Researcher: The target is a DNA methyltransferase from Cellvibrionaceae.

Target sequence: MTLPSSLAPFSQRVITLLQSVPYGRVATYGAIAAAAGSPRAARQVVRLLHACSDKYQLPWHRIVNRDGEIVLSDEASRWRQARLLEAEGVSVDARGRVDLPRFGWQPPG

Starting nanobody, numbered sequentially along the chain: QLQLVESGGGLVQAGGSMRLSCAASRNIANYEMGWHRQAPGKQRELVAKIDVTIPDYADSVKGRFTISRDNTKNTVYLQMNSLKVEDTAVYYCAAIGFLSERKYWGQGTQVTVSS

Predicted structure:
Amino acid sequence: MTLPSSLAPFSQRVITLLQSVPYGRVATYGAIAAAAGSPRAARQVVRLLHACSDKYQLPWHRIVNRDGEIVLSDEASRWRQARLLEAEGVSVDARGRVDLPRFGWQPPG
Amino acid sequence: QLQLVESGGGLVQAGGSMRLSCAASRNIANYEMGWHRQAPGKQRELVAKIDVTIPDYADSVKGRFTISRDNTKNTVYLQMNSLKVEDTAVYYCAAIGFLSERKYWGQGTQVTVSS
Repeated sequence: MTLPSSLAPFSQRVITLLQSVPYGRVATYGAIAAAAGSPRAARQVVRLLHACSDKYQLPWHRIVNRDGEIVLSDEASRWRQARLLEAEGVSVDARGRVDLPRFGWQPPG
Repeated sequence: QLQLVESGGGLVQAGGSMRLSCAASRNIANYEMGWHRQAPGKQRELVAKIDVTIPDYADSVKGRFTISRDNTKNTVYLQMNSLKVEDTAVYYCAAIGFLSERKYWGQGTQVTVSS
């Protein structure tokens, strides 16, 4: 899928990196932001996930915070993320945490 | 765009069974999938939906219909048993993105139950 040139360059890099997160692995918002060239822009990664996940088929369920926590704002979305991760073989504990040493994926660059 | 194409409809006698399929143009793991139907002169109504793994059914079809999904084939199924004349309708596949909440529809497949 070719990204439109009207997207900001940072957004294009984030979308490409998100599409690269492998089945059965997770990445952090901060690691995606850093690999896209703006290490302090984790909030922008969150905003892109909400705005663009359907359009670009982003694996939003594979993205967690730096502590491995599922942090979407509503309970239904958090439940769905945990179930989607478990379907890929990624264990989610009772507090909504993923073991980053075991399941973490570091984006290139 | 997510595209949905239904198949498997046709003519069946009351008491019979039929299985509908809905092929999606891309991965459906991030969608709530469902089936709706519209009988002549009536409003489109929800028949069944599946939220990740949790199905939910209209009262009129509970115990007779089963929704299932195979994400590896990007396909959703509706198994319809003990069919009644009242089940006659055009059946539509639907998808709602979990995060986006955008809704997509198929073109529909006719199911006709004869007595």

Modeller: All structures and binding changes here are computed predictions, unconfirmed by measurement.

Researcher: What does Arg102His, in the nanobody's CDR3, do in the first round?

Modeller: It scores about level with the starting design, which remains the baseline. Arginine only grazes the target's Asp54, and histidine does the same, so this position seems to contribute little with either side chain.

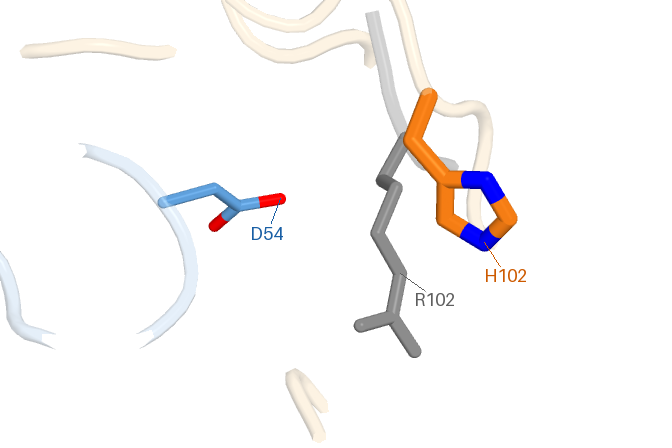
Arg102His beside target Asp54, with the old side chain in gray, the new one in orange and target residues in blue. Only one of the repeated predictions is pictured each time, with dashes for its possible hydrogen bonds; the text follows the consensus of the predictions, so the two can differ.

Researcher: What about Ser100Phe, in the same loop?

Modeller: That is predicted to bind worse, so serine stays. Ser100 rests against the target's Asp54 and hydrogen bonds to it, while the phenylalanine variant cannot be placed reliably. A bulky, nonpolar ring is plausibly a poor substitute for a small hydroxyl group beside a carboxylate.

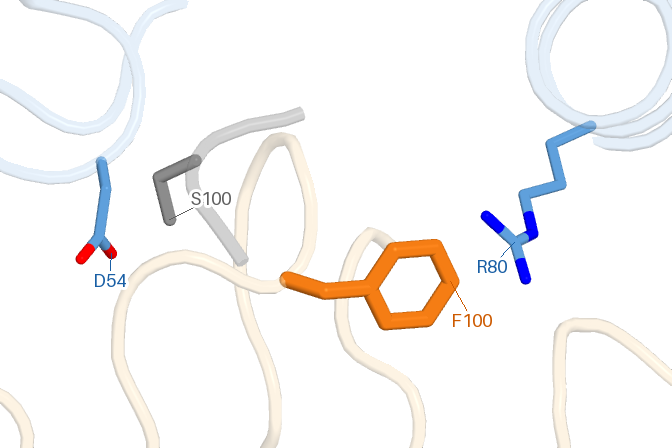
Ser100Phe laid onto the earlier design's pose, with target Asp54 and Arg80.

Researcher: How does Tyr31Phe in CDR1 fare?

Modeller: It scores below the baseline and is dropped. The ring still lies against the target's Asp54, but removing the hydroxyl removes the hydrogen bond to it. The binder's Leu99 gains a contact with target Leu49, which apparently does not make up for that loss.

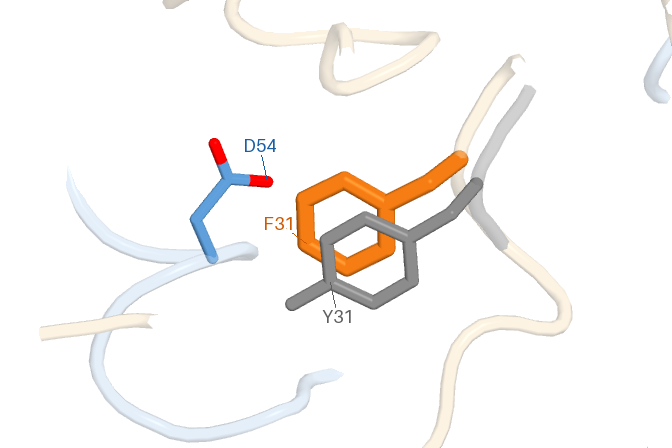
Tyr31Phe next to target Asp54.

Researcher: And the opposite exchange in CDR3, Phe98Tyr?

Modeller: This one is predicted to bind better and becomes the baseline. Phenylalanine sits against the target's Trp60 and Arg80; tyrosine keeps both and also reaches Leu84. The binder's Asp51 gains packing against target Arg80 too. The slightly longer, polar-tipped ring may better fill a patch that mixes hydrophobic and charged groups.

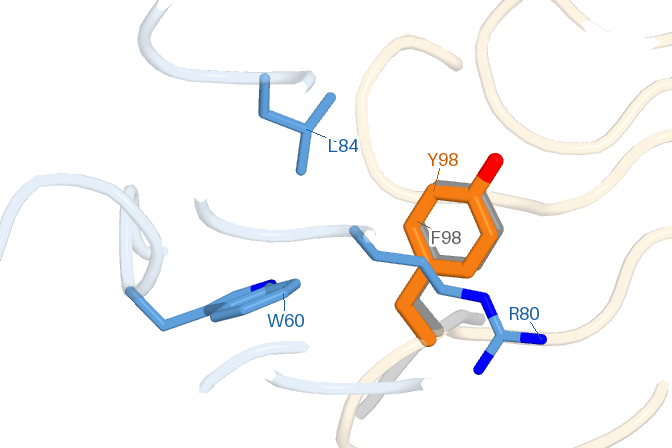
Phe98Tyr with target Trp60, Arg80 and Leu84.

Researcher: What happens with Val52Tyr in CDR2?

Modeller: It scores far below the baseline, and valine stays. Val52 nestles against Arg80, Arg83 and Leu84 on a target helix, whereas the tyrosine variant has no dependable modelled position. My inference is that a large ring is hard to fit where a compact side chain meets the helix.

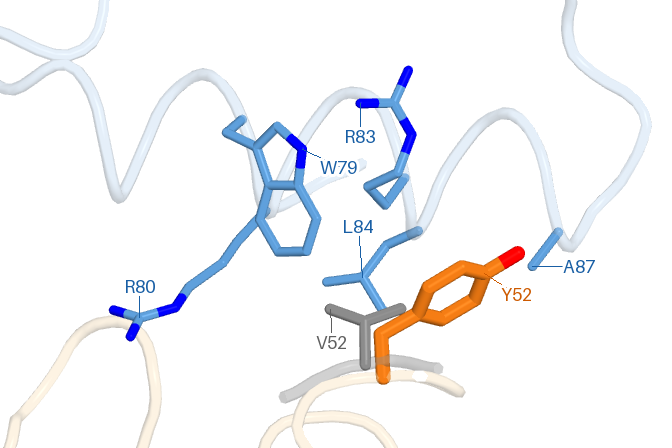
Val52Tyr with target Trp79, Arg80, Arg83, Leu84 and Ala87.

Researcher: How does Gly97Pro in CDR3 compare?

Modeller: Predicted binding is essentially unchanged, so the mutation is not kept. Glycine has no lasting target contact, while proline touches target Asp54, and the binder's Arg26 gains a salt bridge to that aspartate. In exchange, binder Tyr31 loses its packing against Asp54, binder Ser100 its hydrogen bond to it, and binder Leu99 its contact with target His50. The gains and losses may cancel.

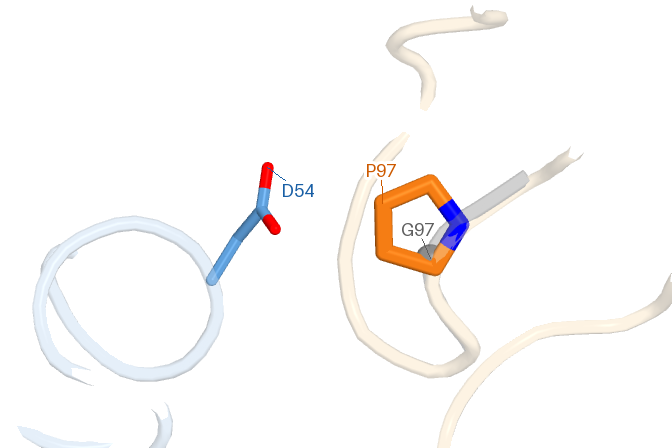
Gly97Pro beside target Asp54.

Researcher: What does Asn30Leu do in CDR1?

Modeller: It scores above the baseline and is carried forward with Tyr98. Asparagine lies against the target's Trp60 alone, while leucine spans Trp60, His61 and Leu84. A hydrophobic side chain probably suits this aromatic and aliphatic surface better than an amide does. The gain comes even though binder Ser100 loses its hydrogen bond to target Asp54 in this model.

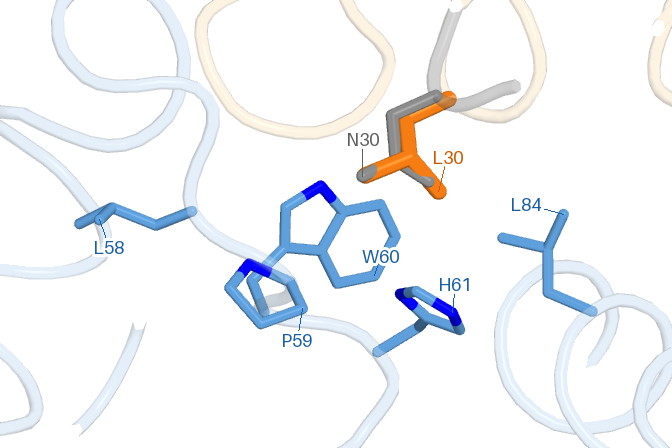
Asn30Leu with target Leu58, Pro59, Trp60, His61 and Leu84.

Researcher: And Asp51Gly, in CDR2?

Modeller: The variant is predicted to bind far worse and is discarded. Asp51 forms a salt bridge with the target's Arg80, and glycine, having no side chain, makes no persistent contact. That suggests the charge pair is an important anchor, though added loop flexibility could also contribute.

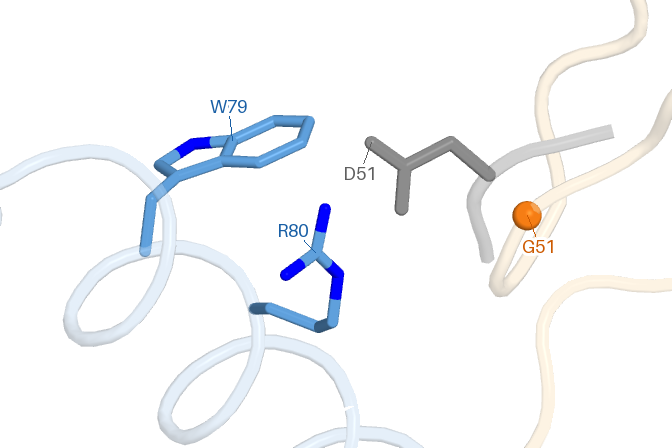
Asp51Gly near target Trp79 and Arg80.

Researcher: What comes of Tyr98Phe, which restores the original CDR3 residue?

Modeller: It scores below the baseline, so tyrosine is retained. Tyr98 touches target Trp60, Arg80 and Leu84; phenylalanine keeps Trp60 but trades the other two for Leu72, which binder Leu99 also picks up. Binder Leu30 loses target Trp60, and binder Val52 loses target Arg80. The hydroxyl may therefore help seat the ring and its neighbours together.

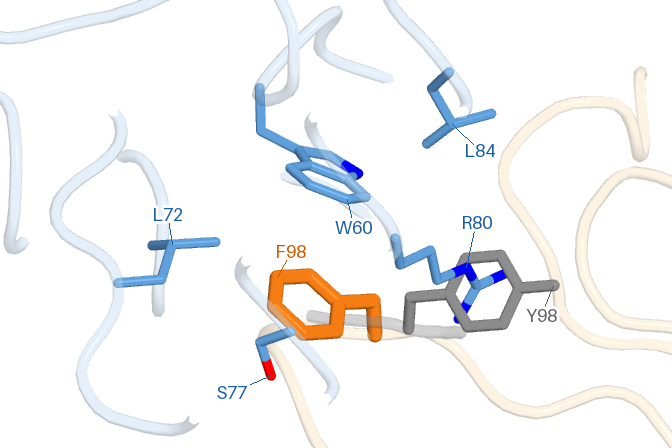
Tyr98Phe with target Trp60, Leu72, Ser77, Arg80 and Leu84.

Researcher: How does the round with Ala29Val, in CDR1, turn out?

Modeller: Valine is predicted to bind better, and it joins Leu30 and Tyr98 in the baseline. Both alanine and valine merely brush the target's Leu84, so the contacts do not explain the improvement.

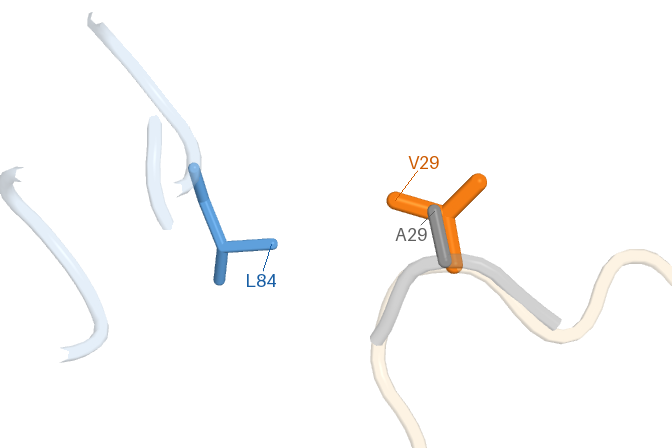
Ala29Val near target Leu84.

Researcher: What does Val52Tyr in CDR2 do on this updated baseline?

Modeller: Again it scores far below, and it is not adopted. Here valine lies against target Trp79 and Arg80, while tyrosine touches Trp79 and Arg83. Losing Arg80 may matter, and the result fits the idea that this spot on the helix favors a small side chain.

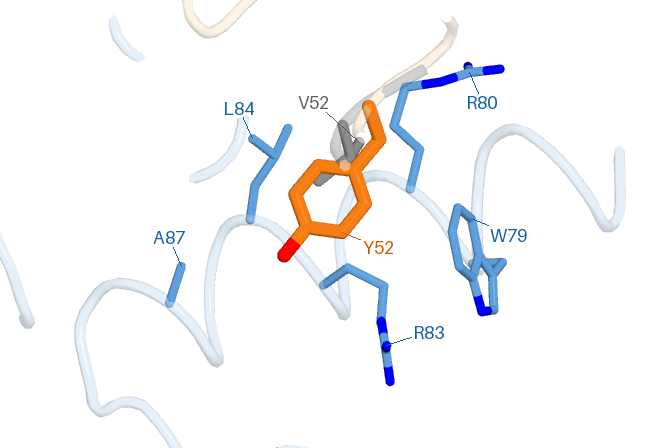
Val52Tyr among target Trp79, Arg80, Arg83, Leu84 and Ala87.

Researcher: And Val52Lys at the same position?

Modeller: Predicted binding is far worse, so valine remains. In place of valine's contacts with target Trp79 and Arg80, there is no trustworthy arrangement to inspect. Lysine's length could be the problem, perhaps compounded by a positive charge near the target's Arg80 and Arg83.

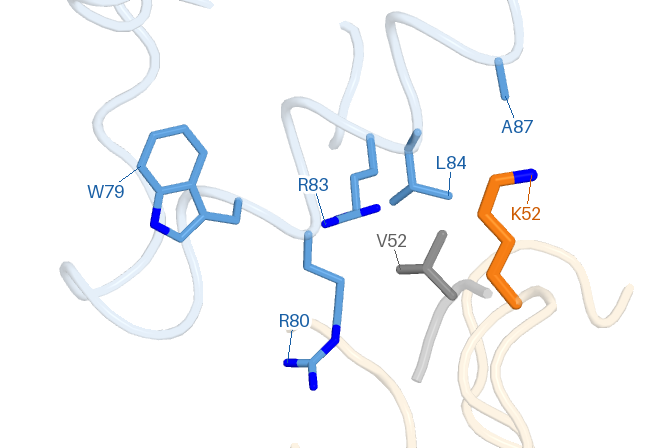
Val52Lys with target Trp79, Arg80, Arg83, Leu84 and Ala87.

Researcher: What is the effect of Arg26Asn in CDR1?

Modeller: The two score about the same, and the baseline keeps arginine. Arg26 hydrogen bonds to the backbone of target Asp54 and leans on target Gln57. Asparagine retains only the Gln57 contact, which suggests that the backbone bond adds little.

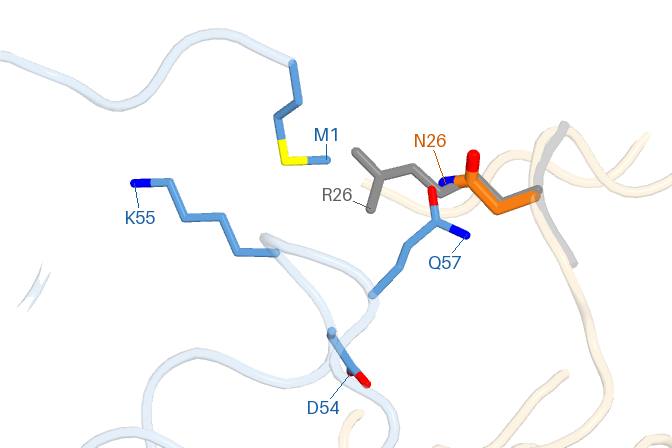
Arg26Asn with target Met1, Asp54, Lys55 and Gln57.

Researcher: How about Tyr98His in CDR3?

Modeller: Histidine scores below tyrosine and is set aside. It keeps the contacts with target Trp60 and Arg80 and adds Leu84. Elsewhere, binder Tyr31 gains a hydrogen bond to target Gln57, binder Asp51 and Val52 pick up target Trp79 and Arg83 respectively, and binder Leu99 loses target Leu49. These changes do not readily explain the drop, though the smaller, more polar ring may cover the patch less well.

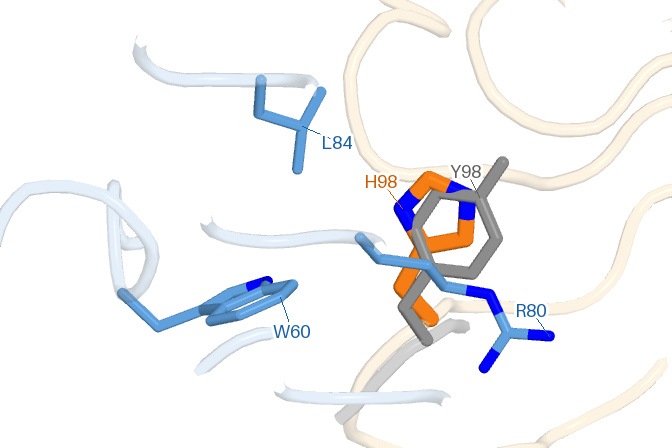
Tyr98His with target Trp60, Arg80 and Leu84.

Researcher: Where does Val52Gln in CDR2 land?

Modeller: It is predicted to bind worse, leaving the baseline as it is. Glutamine exchanges valine's packing against target Trp79 and Arg80 for a hydrogen bond to the Arg80 backbone and a contact with Leu84. Binder Tyr31 also gains a hydrogen bond to target Gln57, and binder Ile54 meets target Arg83. Valine's compact, nonpolar fit seems to be worth more than these additions.

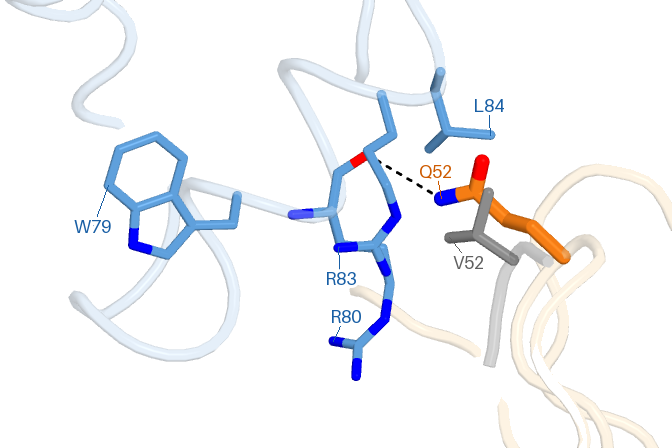
Val52Gln with target Trp79, Arg80, Arg83 and Leu84.

Researcher: What does Tyr31Ala do in CDR1?

Modeller: It scores below the baseline, so tyrosine stays. Tyr31 both presses against target Asp54 and hydrogen bonds to it, while alanine makes no stable contact. Since phenylalanine also falls short here, the hydroxyl is probably an important part of what tyrosine supplies.

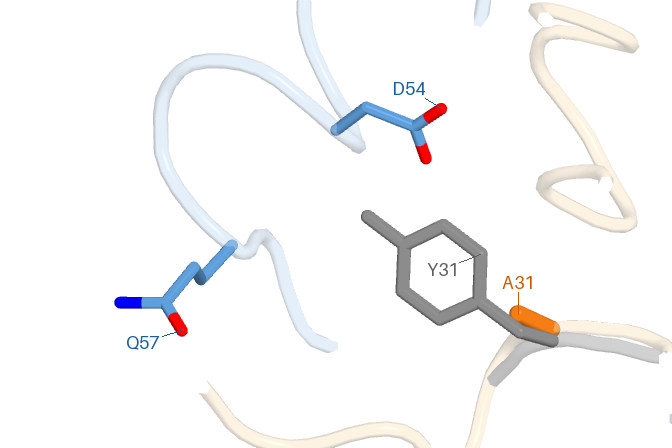
Tyr31Ala near target Asp54 and Gln57.

Researcher: Which design comes out best overall?

Modeller: The one carrying Ala29Val/Asn30Leu/Phe98Tyr. It scores far above the starting design, and its interface is predicted with confidence.

Final sequence: QLQLVESGGGLVQAGGSMRLSCAASRNIVLYEMGWHRQAPGKQRELVAKIDVTIPDYADSVKGRFTISRDNTKNTVYLQMNSLKVEDTAVYYCAAIGYLSERKYWGQGTQVTVSS

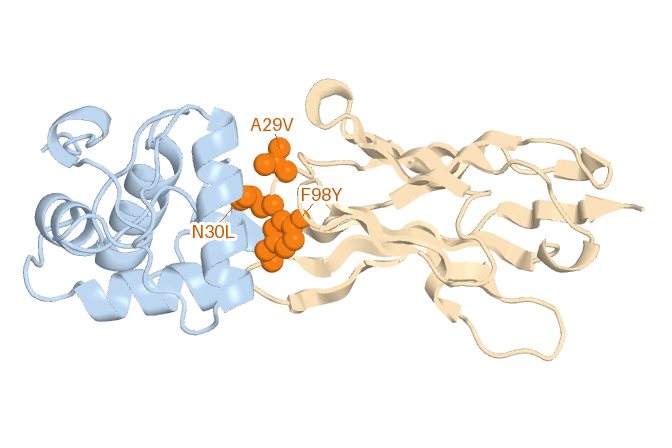
The whole final complex, with the target in pale blue, the binder in pale orange and the Ala29Val/Asn30Leu/Phe98Tyr side chains as orange spheres.

Researcher: So what does this target want from a binder?

Modeller: The predictions favor hydrophobic and aromatic cover around the target's Trp60. The binder's Leu30, Tyr98 and Leu99 all meet it, with Leu30 extending to target His61 and Leu84, Tyr98 to target Arg80, and Leu99 to target Leu49 and His50. Tyrosine is preferred at binder position 98, and valine over alanine at 29, the latter for no evident reason.

Along the target helix bearing Trp79, Arg80 and Arg83, they favor an aspartate at binder position 51 to pair with Arg80, and a compact, nonpolar valine at 52. Binder Thr53 hydrogen bonds to target Arg83 and binder Ile54 rests on target Trp79, though neither is varied.

Around the target's Asp54, the final model places hydrogen bonds from the binder's Tyr31, Ser100 and Tyr104. The predictions favor keeping tyrosine at 31 and a small polar residue at 100, although the serine's bond comes and goes between models.

The changes to avoid most are removing the binder's Asp51 side chain and putting tyrosine or lysine at 52. Glutamine at 52, phenylalanine at 100, phenylalanine or histidine at 98, and loss of the hydroxyl at 31 also lower predicted binding, even where the mutation brings new contacts.